User: What surface does this small helical binder cover on its target, a bacterial DUF6924 domain-containing protein?

Target: MDSQTEQNPWVIRSDFSDTAKWEHICKLISAPQGEDEFFAHVQYVNDSKYQGHSPQDLVLSLPDTYRHEFCFVVDQECVQKQEHPLLVIGFYPSDDESFGRLPRDTPPSDILTFRALPSQIQGIENNLSIANMDYEDFSDSVDGDGIFRGFS

Starting binder: LSQEEKVEKLVEEFKEEMANWENLSLNEAEPLFFQIIRWGRRKLDEESAVEVMEEAAETFFEVAELIEERQ

Folding the sequences together gives this model.
Amino acid sequence: MDSQTEQNPWVIRSDFSDTAKWEHICKLISAPQGEDEFFAHVQYVNDSKYQGHSPQDLVLSLPDTYRHEFCFVVDQECVQKQEHPLLVIGFYPSDDESFGRLPRDTPPSDILTFRALPSQIQGIENNLSIANMDYEDFSDSVDGDGIFRGFS
Amino acid sequence: LSQEEKVEKLVEEFKEEMANWENLSLNEAEPLFFQIIRWGRRKLDEESAVEVMEEAAETFFEVAELIEERQ
């Protein structure tokens, strides 16, 4: 396993009903975006132990070495809907948390979600990973149906 | 805590994580560096978050050099 890949934020498979659609959605996420052809830097996690997990259960399951405060999920809704909106989970610290908090110690109140199109994962990942934007910059810009389709 | 005290606490906690550099690869250290920047932006006012970023960068580049020399 590539150590560089292990340090990227995860795209977690939590619906195992359709492997062809999982592979299709991963291709959509990995496609280069924009004129400069930027790429999402993610690790795809295809492990059946995550089947049907809630956002809280997924965060509590992340390894102690996971150092991002966000991850992406291909769940049942993502697979079933035509636009394939991924679940974007954020678990940034509250004011009282010490640096070095492990994912398994994340309180439920710190776990936030919104939905995003596969084509938007590149921008979300790139900007969150280097602290160029905040989680709320994306979650506050979702459409009326809760799906982030880009900034207007 | 005051903003100055929060800066000191975050920087100290980051330095404790980076003190383990003999057991870290660069690929493991870089996420920690961006993690402290994200935490600073989340918890602190703009000026203090910049201070955390500056202190963290200084520590990170020193540790990155040590990691490279270990090889």

Model: Mostly loops. The target's Phe99 sits among the binder's Phe14, Leu32, Ile36 and Trp39. Nearby, the acidic target residues Glu69, Asp134 and Glu136 pair with Arg38, Arg41 and Arg42, respectively, on the binder's second helix. All structures and binding outcomes here are computed, not measured in a laboratory. Each variant is built on and compared with the template, the best design up to that point.

User: What happens with binder mutations Phe14 to Gln, Phe34 to Arg and Lys43 to Phe?

Model: The modelled interface deteriorates, and no reliable pose emerges. In the template, these residues touch the target's Phe99, Ile130 and Glu97 backbone, respectively. Losing hydrophobic contact or Lys43's hydrogen bond could each be responsible.

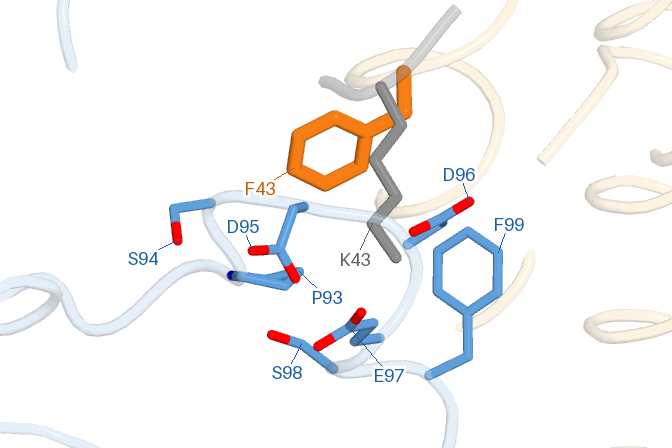
Lys43 to Phe near target Pro93, Asp95 and Glu97, with the old side chain gray, the new one orange and target residues blue. These views use one predicted model apiece and draw its polar contacts as dashes; only those that persist from model to model count as bonds in the text.

User: And Glu13 to Met with Arg41 to Glu?

Model: The pair is predicted to be harmless. Met13 still touches the target's Phe99 but loses the hydrogen bonds to that loop. Glu41 gives up the salt bridge to target Asp134 and only grazes Ala131. New backbone hydrogen bonds from the binder's Lys9 and Lys43 may compensate. The template stays.

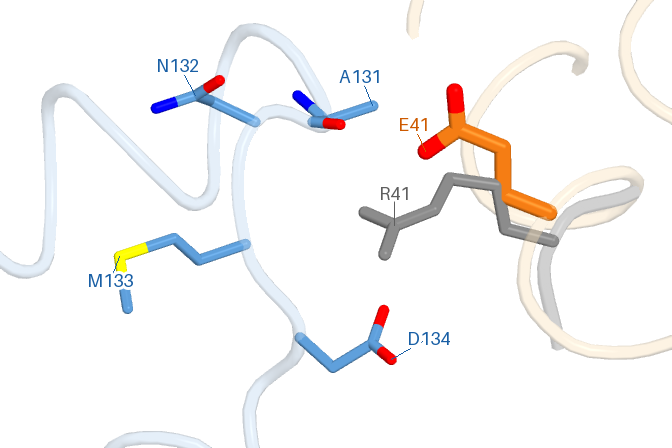
Arg41 to Glu beside target Ala131 and Asp134.

User: What about Glu13 to Tyr, Pro31 to Asn and Ile37 to Gly?

Model: This variant ranks level and is not adopted. The pose shifts: Tyr13 rests on the target's Gly100, Asn31 hydrogen-bonds to its Gln7 backbone, and Gly37 loses contact with its Ala131. The binder's Glu13 and Ile37 therefore seem replaceable.

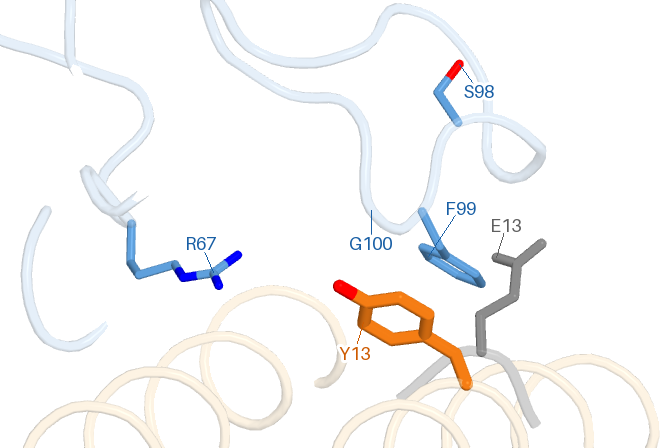
Glu13 to Tyr near target Phe99 and Gly100.

User: How do Glu28 to Tyr and Ile37 to Val fare?

Model: They bring a predicted loss, with no dependable placement. Glu28 only brushes the target's Gln7, and Ile37, against its Ala131, has already given way to glycine without net cost. The contacts don't explain this result.

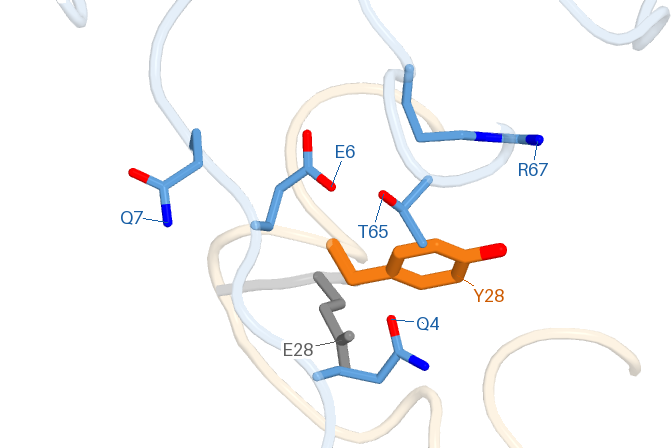
Glu28 to Tyr near target Gln7 and Arg67.

User: Trp21 to Tyr and Gln35 to Ser?

Model: The ranking holds steady, so the template remains. Binder position 21, in a loop, has no stable target contact either way. Ser35 loses glutamine's contact with the target's Arg67 but still hydrogen-bonds to Glu69 and touches Phe99, which may be why a shorter polar side chain suffices.

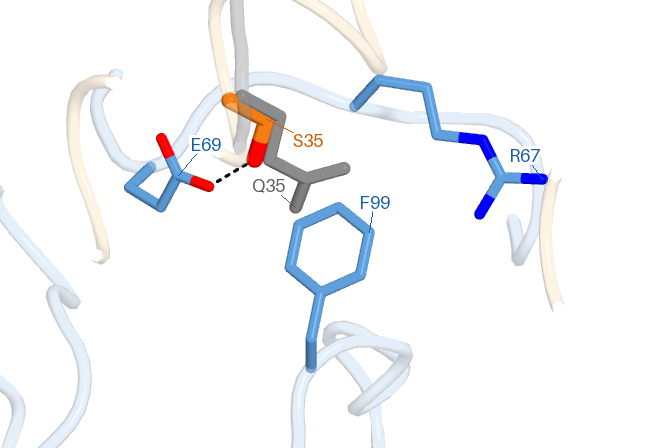
Gln35 to Ser among target Arg67, Glu69 and Phe99.

User: What if Gln35 to Asn comes with Trp39 to Asp?

Model: By the model, binding is less likely, and the pose is uncertain. The binder's Trp39 lies along the target loop from Pro93 to Arg101 and, like Gln35, hydrogen-bonds to target Glu69. Aspartate lacks that broad ring and would bring negative charge near an acid.

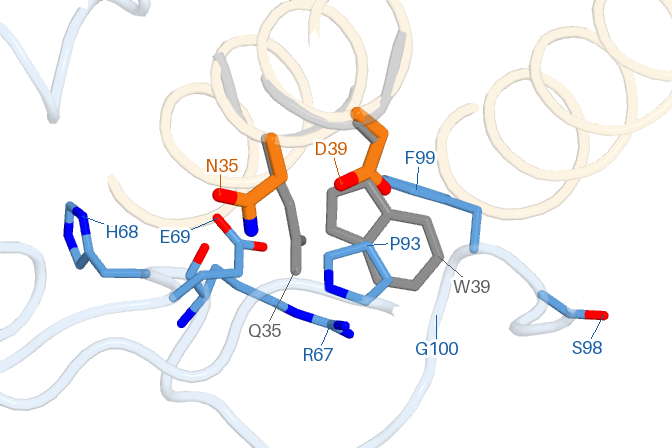
Trp39 to Asp and Gln35 to Asn, overlaid on the earlier pose near target Glu69 and Phe99.

User: And Gln35 to Asn with Trp39 to Gln?

Model: That also ranks lower than the template, without a settled pose. Glutamine is neutral, so charge alone cannot explain both results. Losing the ring against the target's Phe99 loop is a plausible cause, though Asn35 is present in both variants.

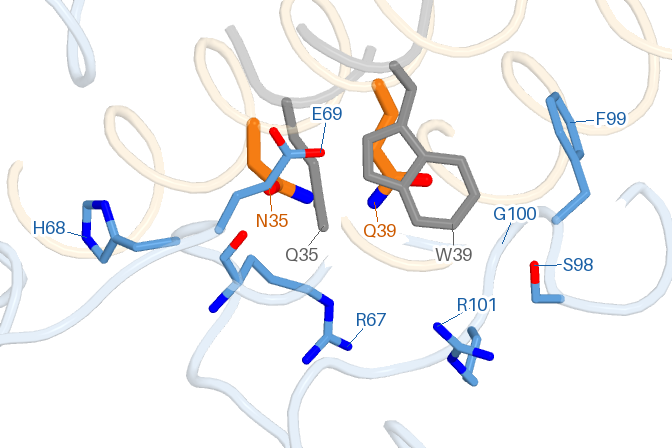
Trp39 to Gln and Gln35 to Asn near target Glu69, Phe99 and Arg101.

User: What do Lys9 to Leu and Arg38 to Thr do?

Model: Together they are predicted to be harmful, leaving the placement unclear. Lys9, on the first helix, hardly reaches the target's Ser98. Arg38, however, forms a salt bridge with target Glu69 and hydrogen-bonds to the Arg67 and Ser129 backbones. Threonine has neither the reach nor the charge, making it the likelier cause.

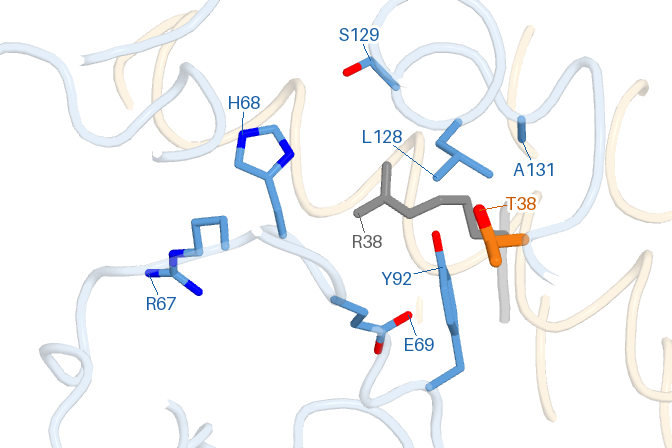
Arg38 to Thr near target Arg67, Glu69 and Ser129.

User: How about Leu10 to Met, Phe14 to Asn and Glu28 to Lys?

Model: The variant ranks lower, and the model cannot place it reliably. Leu10 and Glu28 only skim the target, while Phe14 leans on its Phe99. A small polar residue at binder position 14 might weaken that hydrophobic cluster or the binder's own fold.

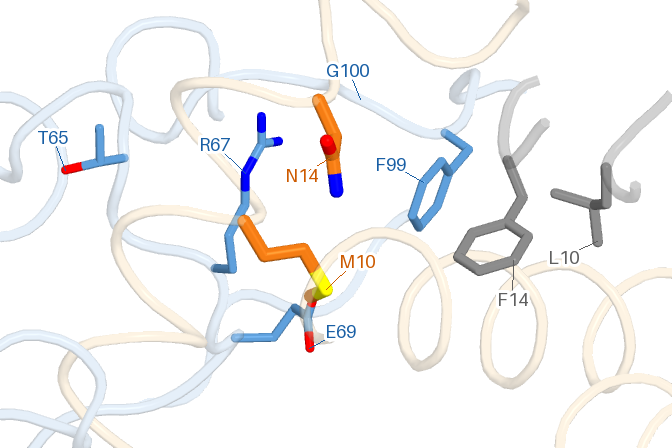
Leu10 to Met and Phe14 to Asn, overlaid on the earlier pose near target Phe99.

User: Arg38 to Val with Arg42 to Ala?

Model: The result is a predicted loss with no trustworthy pose. Both arginines touch the target's Tyr92, and they pair with its Glu69 and Glu136, respectively. Short nonpolar side chains cannot supply those salt bridges, though the cost of each is not separated.

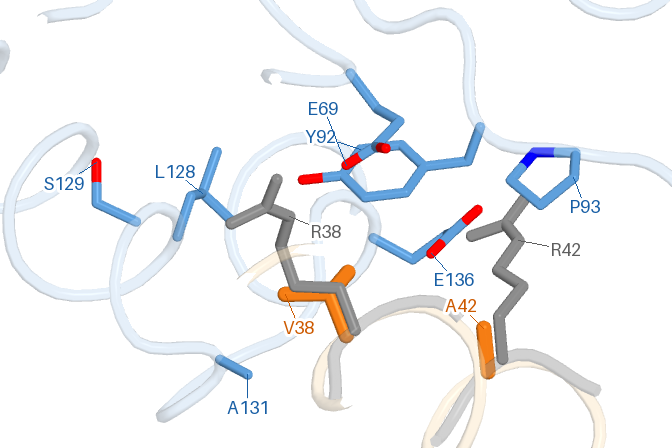
Arg38 to Val and Arg42 to Ala, overlaid on the earlier pose near target Glu69, Tyr92 and Glu136.

User: And Phe34 to Trp with Arg38 to His?

Model: The modelled interface deteriorates, with no clear binding position. Tryptophan may crowd the target's Ile130, where Phe34 rests. Histidine, shorter and mostly uncharged, is probably a poor substitute for arginine beside target Glu69.

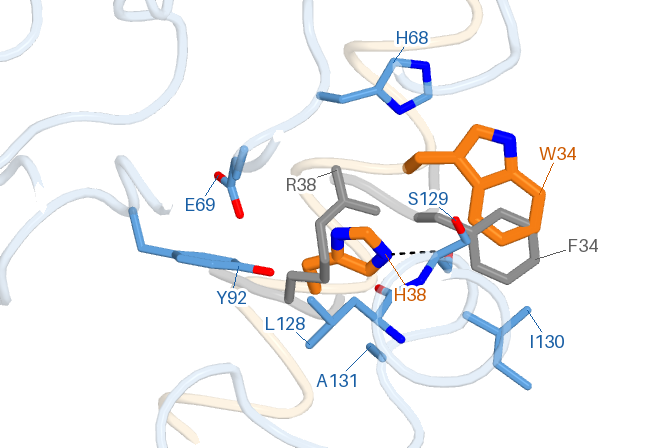
Arg38 to His and Phe34 to Trp near target Glu69 and Ile130.

User: What about Leu32 to Met and Arg42 to Asn?

Model: These are predicted to be harmless, and the template is unchanged. Met32 keeps contact with the target's Arg67 but not Phe99. Asn42 still touches target Tyr92 without the Glu136 salt bridge, while the binder's Gln35 gains a hydrogen bond to target Arg67. That salt bridge looks dispensable, which points toward Arg38 in the earlier double arginine replacement.

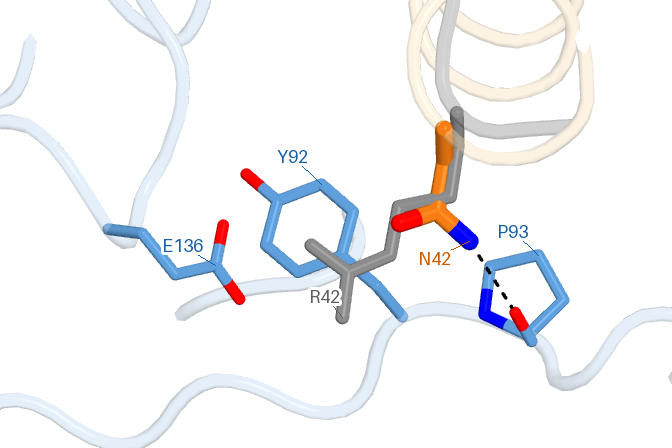
Arg42 to Asn beside target Tyr92 and Glu136.

User: Asn27 to Phe and Lys43 to Gly?

Model: The model finds binding less likely and settles on no pose. Asn27 lightly touches the target's Ser3 and Gln7, whereas Lys43 lies against its Pro93 and Asp95 and hydrogen-bonds to its Glu97 backbone. Glycine removes that side chain and may loosen the helix, but Phe27 could also contribute.

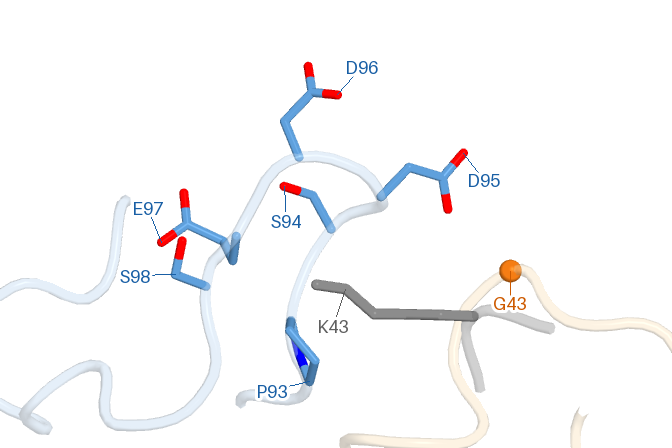
Lys43 to Gly, overlaid on the earlier pose near target Pro93, Asp95 and Glu97.

User: What comes of Gln35 to Glu with Arg38 to Thr?

Model: It ranks lower, and its placement is unresolved. Both original residues make polar contacts with the target's Glu69. The mutations remove a positive partner and add a negative neighbor, so repulsion is plausible.

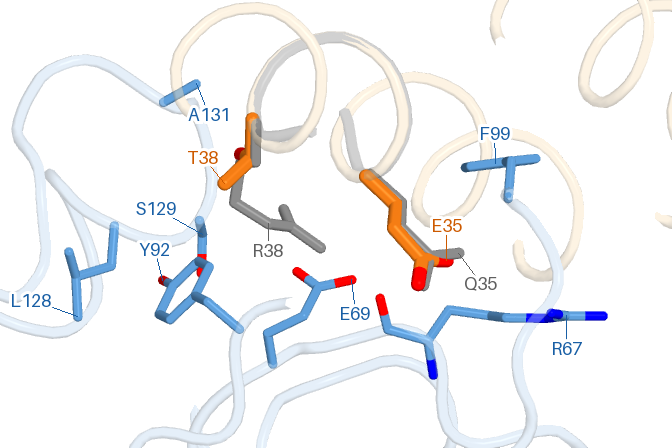
Arg38 to Thr and Gln35 to Glu, overlaid on the earlier pose around target Glu69.

User: Glu17 to Gly, Leu32 to Asn and Arg41 to Tyr?

Model: The combination is predicted to be harmful, with no convincing pose. Glu17 and Arg41 pair with the target's Arg67 and Asp134, but each salt bridge has vanished before without net cost. Glycine in the first helix, or polar Asn32 beside target Phe99, may matter more.

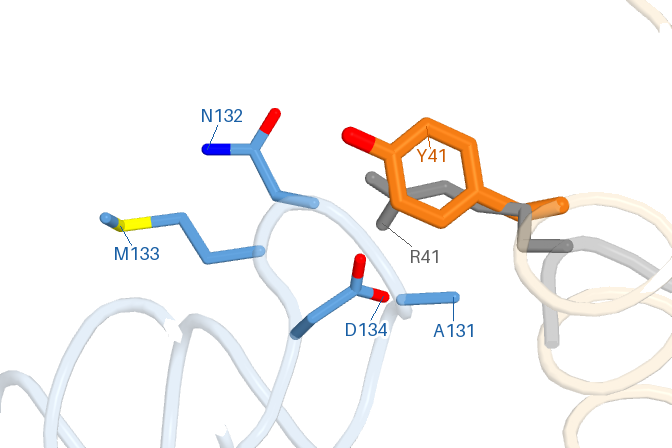
Arg41 to Tyr near target Ala131 and Asp134.

User: And Leu32 to Gln, Ile36 to Met and Trp39 to Asn?

Model: This is a predicted loss, and the binder's position is again doubtful. All three original residues touch the target's Phe99. Making two of them polar probably erodes the hydrophobic pocket around that ring.

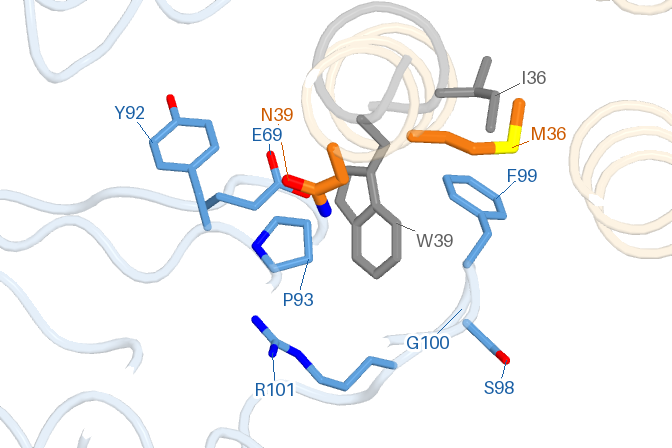
Trp39 to Asn and Ile36 to Met, overlaid on the earlier pose near target Pro93 and Phe99.

User: What about Leu1 to Met and Pro31 to Ile?

Model: The modelled interface improves greatly, and this variant becomes the template. Binder position 1 has no stable target contact before or after. Pro31 touches the target's Gln7, whereas Ile31 reaches its Arg67 and His68. The binder's Asn27 gains a hydrogen bond to the target's Gln7 backbone, although Gln35 loses its hydrogen bond to target Glu69, and Arg38 its bond to the Arg67 backbone. Isoleucine offers more nonpolar surface and restores the backbone NH that proline lacks. Since Asn31 also restores it, in a variant with no gain, the nonpolar contact may be what counts, though neither mutation is isolated.

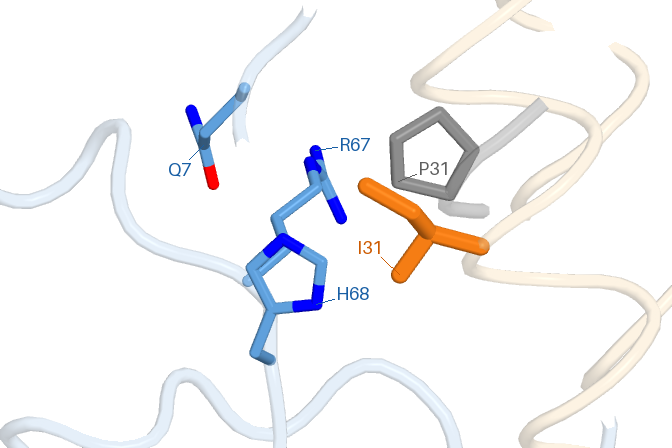
Pro31 to Ile beside target Gln7, Arg67 and His68.

User: What do Asn20 to Asp, Gln35 to Arg and Arg42 to Val do?

Model: They are predicted to be helpful, and all carry into the template. Binder position 20 stays without steady target contact. Arg35 trades glutamine's hydrogen bond to the target's Arg67 backbone for a salt bridge with Glu69 and hydrogen bonds to the Phe99 and Arg101 backbones. Val42 keeps contact with target Tyr92 and Pro93 but drops the Glu136 salt bridge, and the binder's Arg38 now pairs with target Asp134 and Glu136. The binder's Glu17 loses its salt bridge to target Arg67. A better arrangement of positive charge over the acids may explain the gain, but the mutations share the credit.

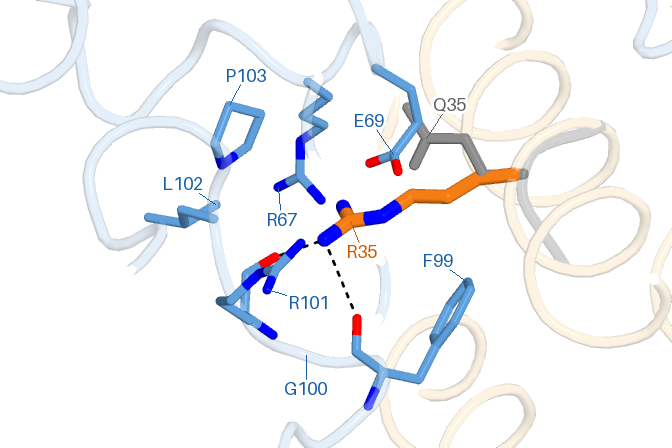
Gln35 to Arg among target Glu69, Phe99 and Arg101.

User: Which design is best overall?

Model: This latest template, which ranks far higher than the start and has a confidently predicted interface. It carries Leu1 to Met, Asn20 to Asp, Pro31 to Ile, Gln35 to Arg and Arg42 to Val.

Final binder: MSQEEKVEKLVEEFKEEMADWENLSLNEAEILFFRIIRWGRVKLDEESAVEVMEEAAETFFEVAELIEERQ

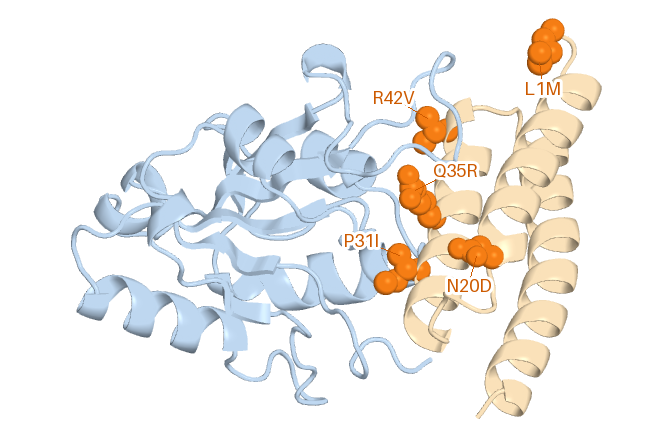
The whole final complex, with the target pale blue, the binder pale orange and side chains that differ from the start as orange spheres.

User: What does this target want from a binder?

Model: The predictions favor a hydrophobic pocket for the target's Phe99, built from the binder's Leu10, Phe14, Leu32, Ile36 and Trp39. Alongside it, they favor binder Ile31 against target Arg67 and His68, and Phe34 against target Ile130. For polar contacts, they favor binder Arg35 facing target Glu69, Arg38 reaching target Asp134 and Glu136, and Lys43 bonding to the target's loop backbone. Binder positions 13, 37, 41 and 42 accept some quite different side chains.

The predictions argue against shortening binder Arg38, replacing Trp39 or Lys43, making positions 14 or 32 polar, and adding acids beside the target's Glu69. Each warning rests on variants with several mutations, so the role of any single residue remains an inference.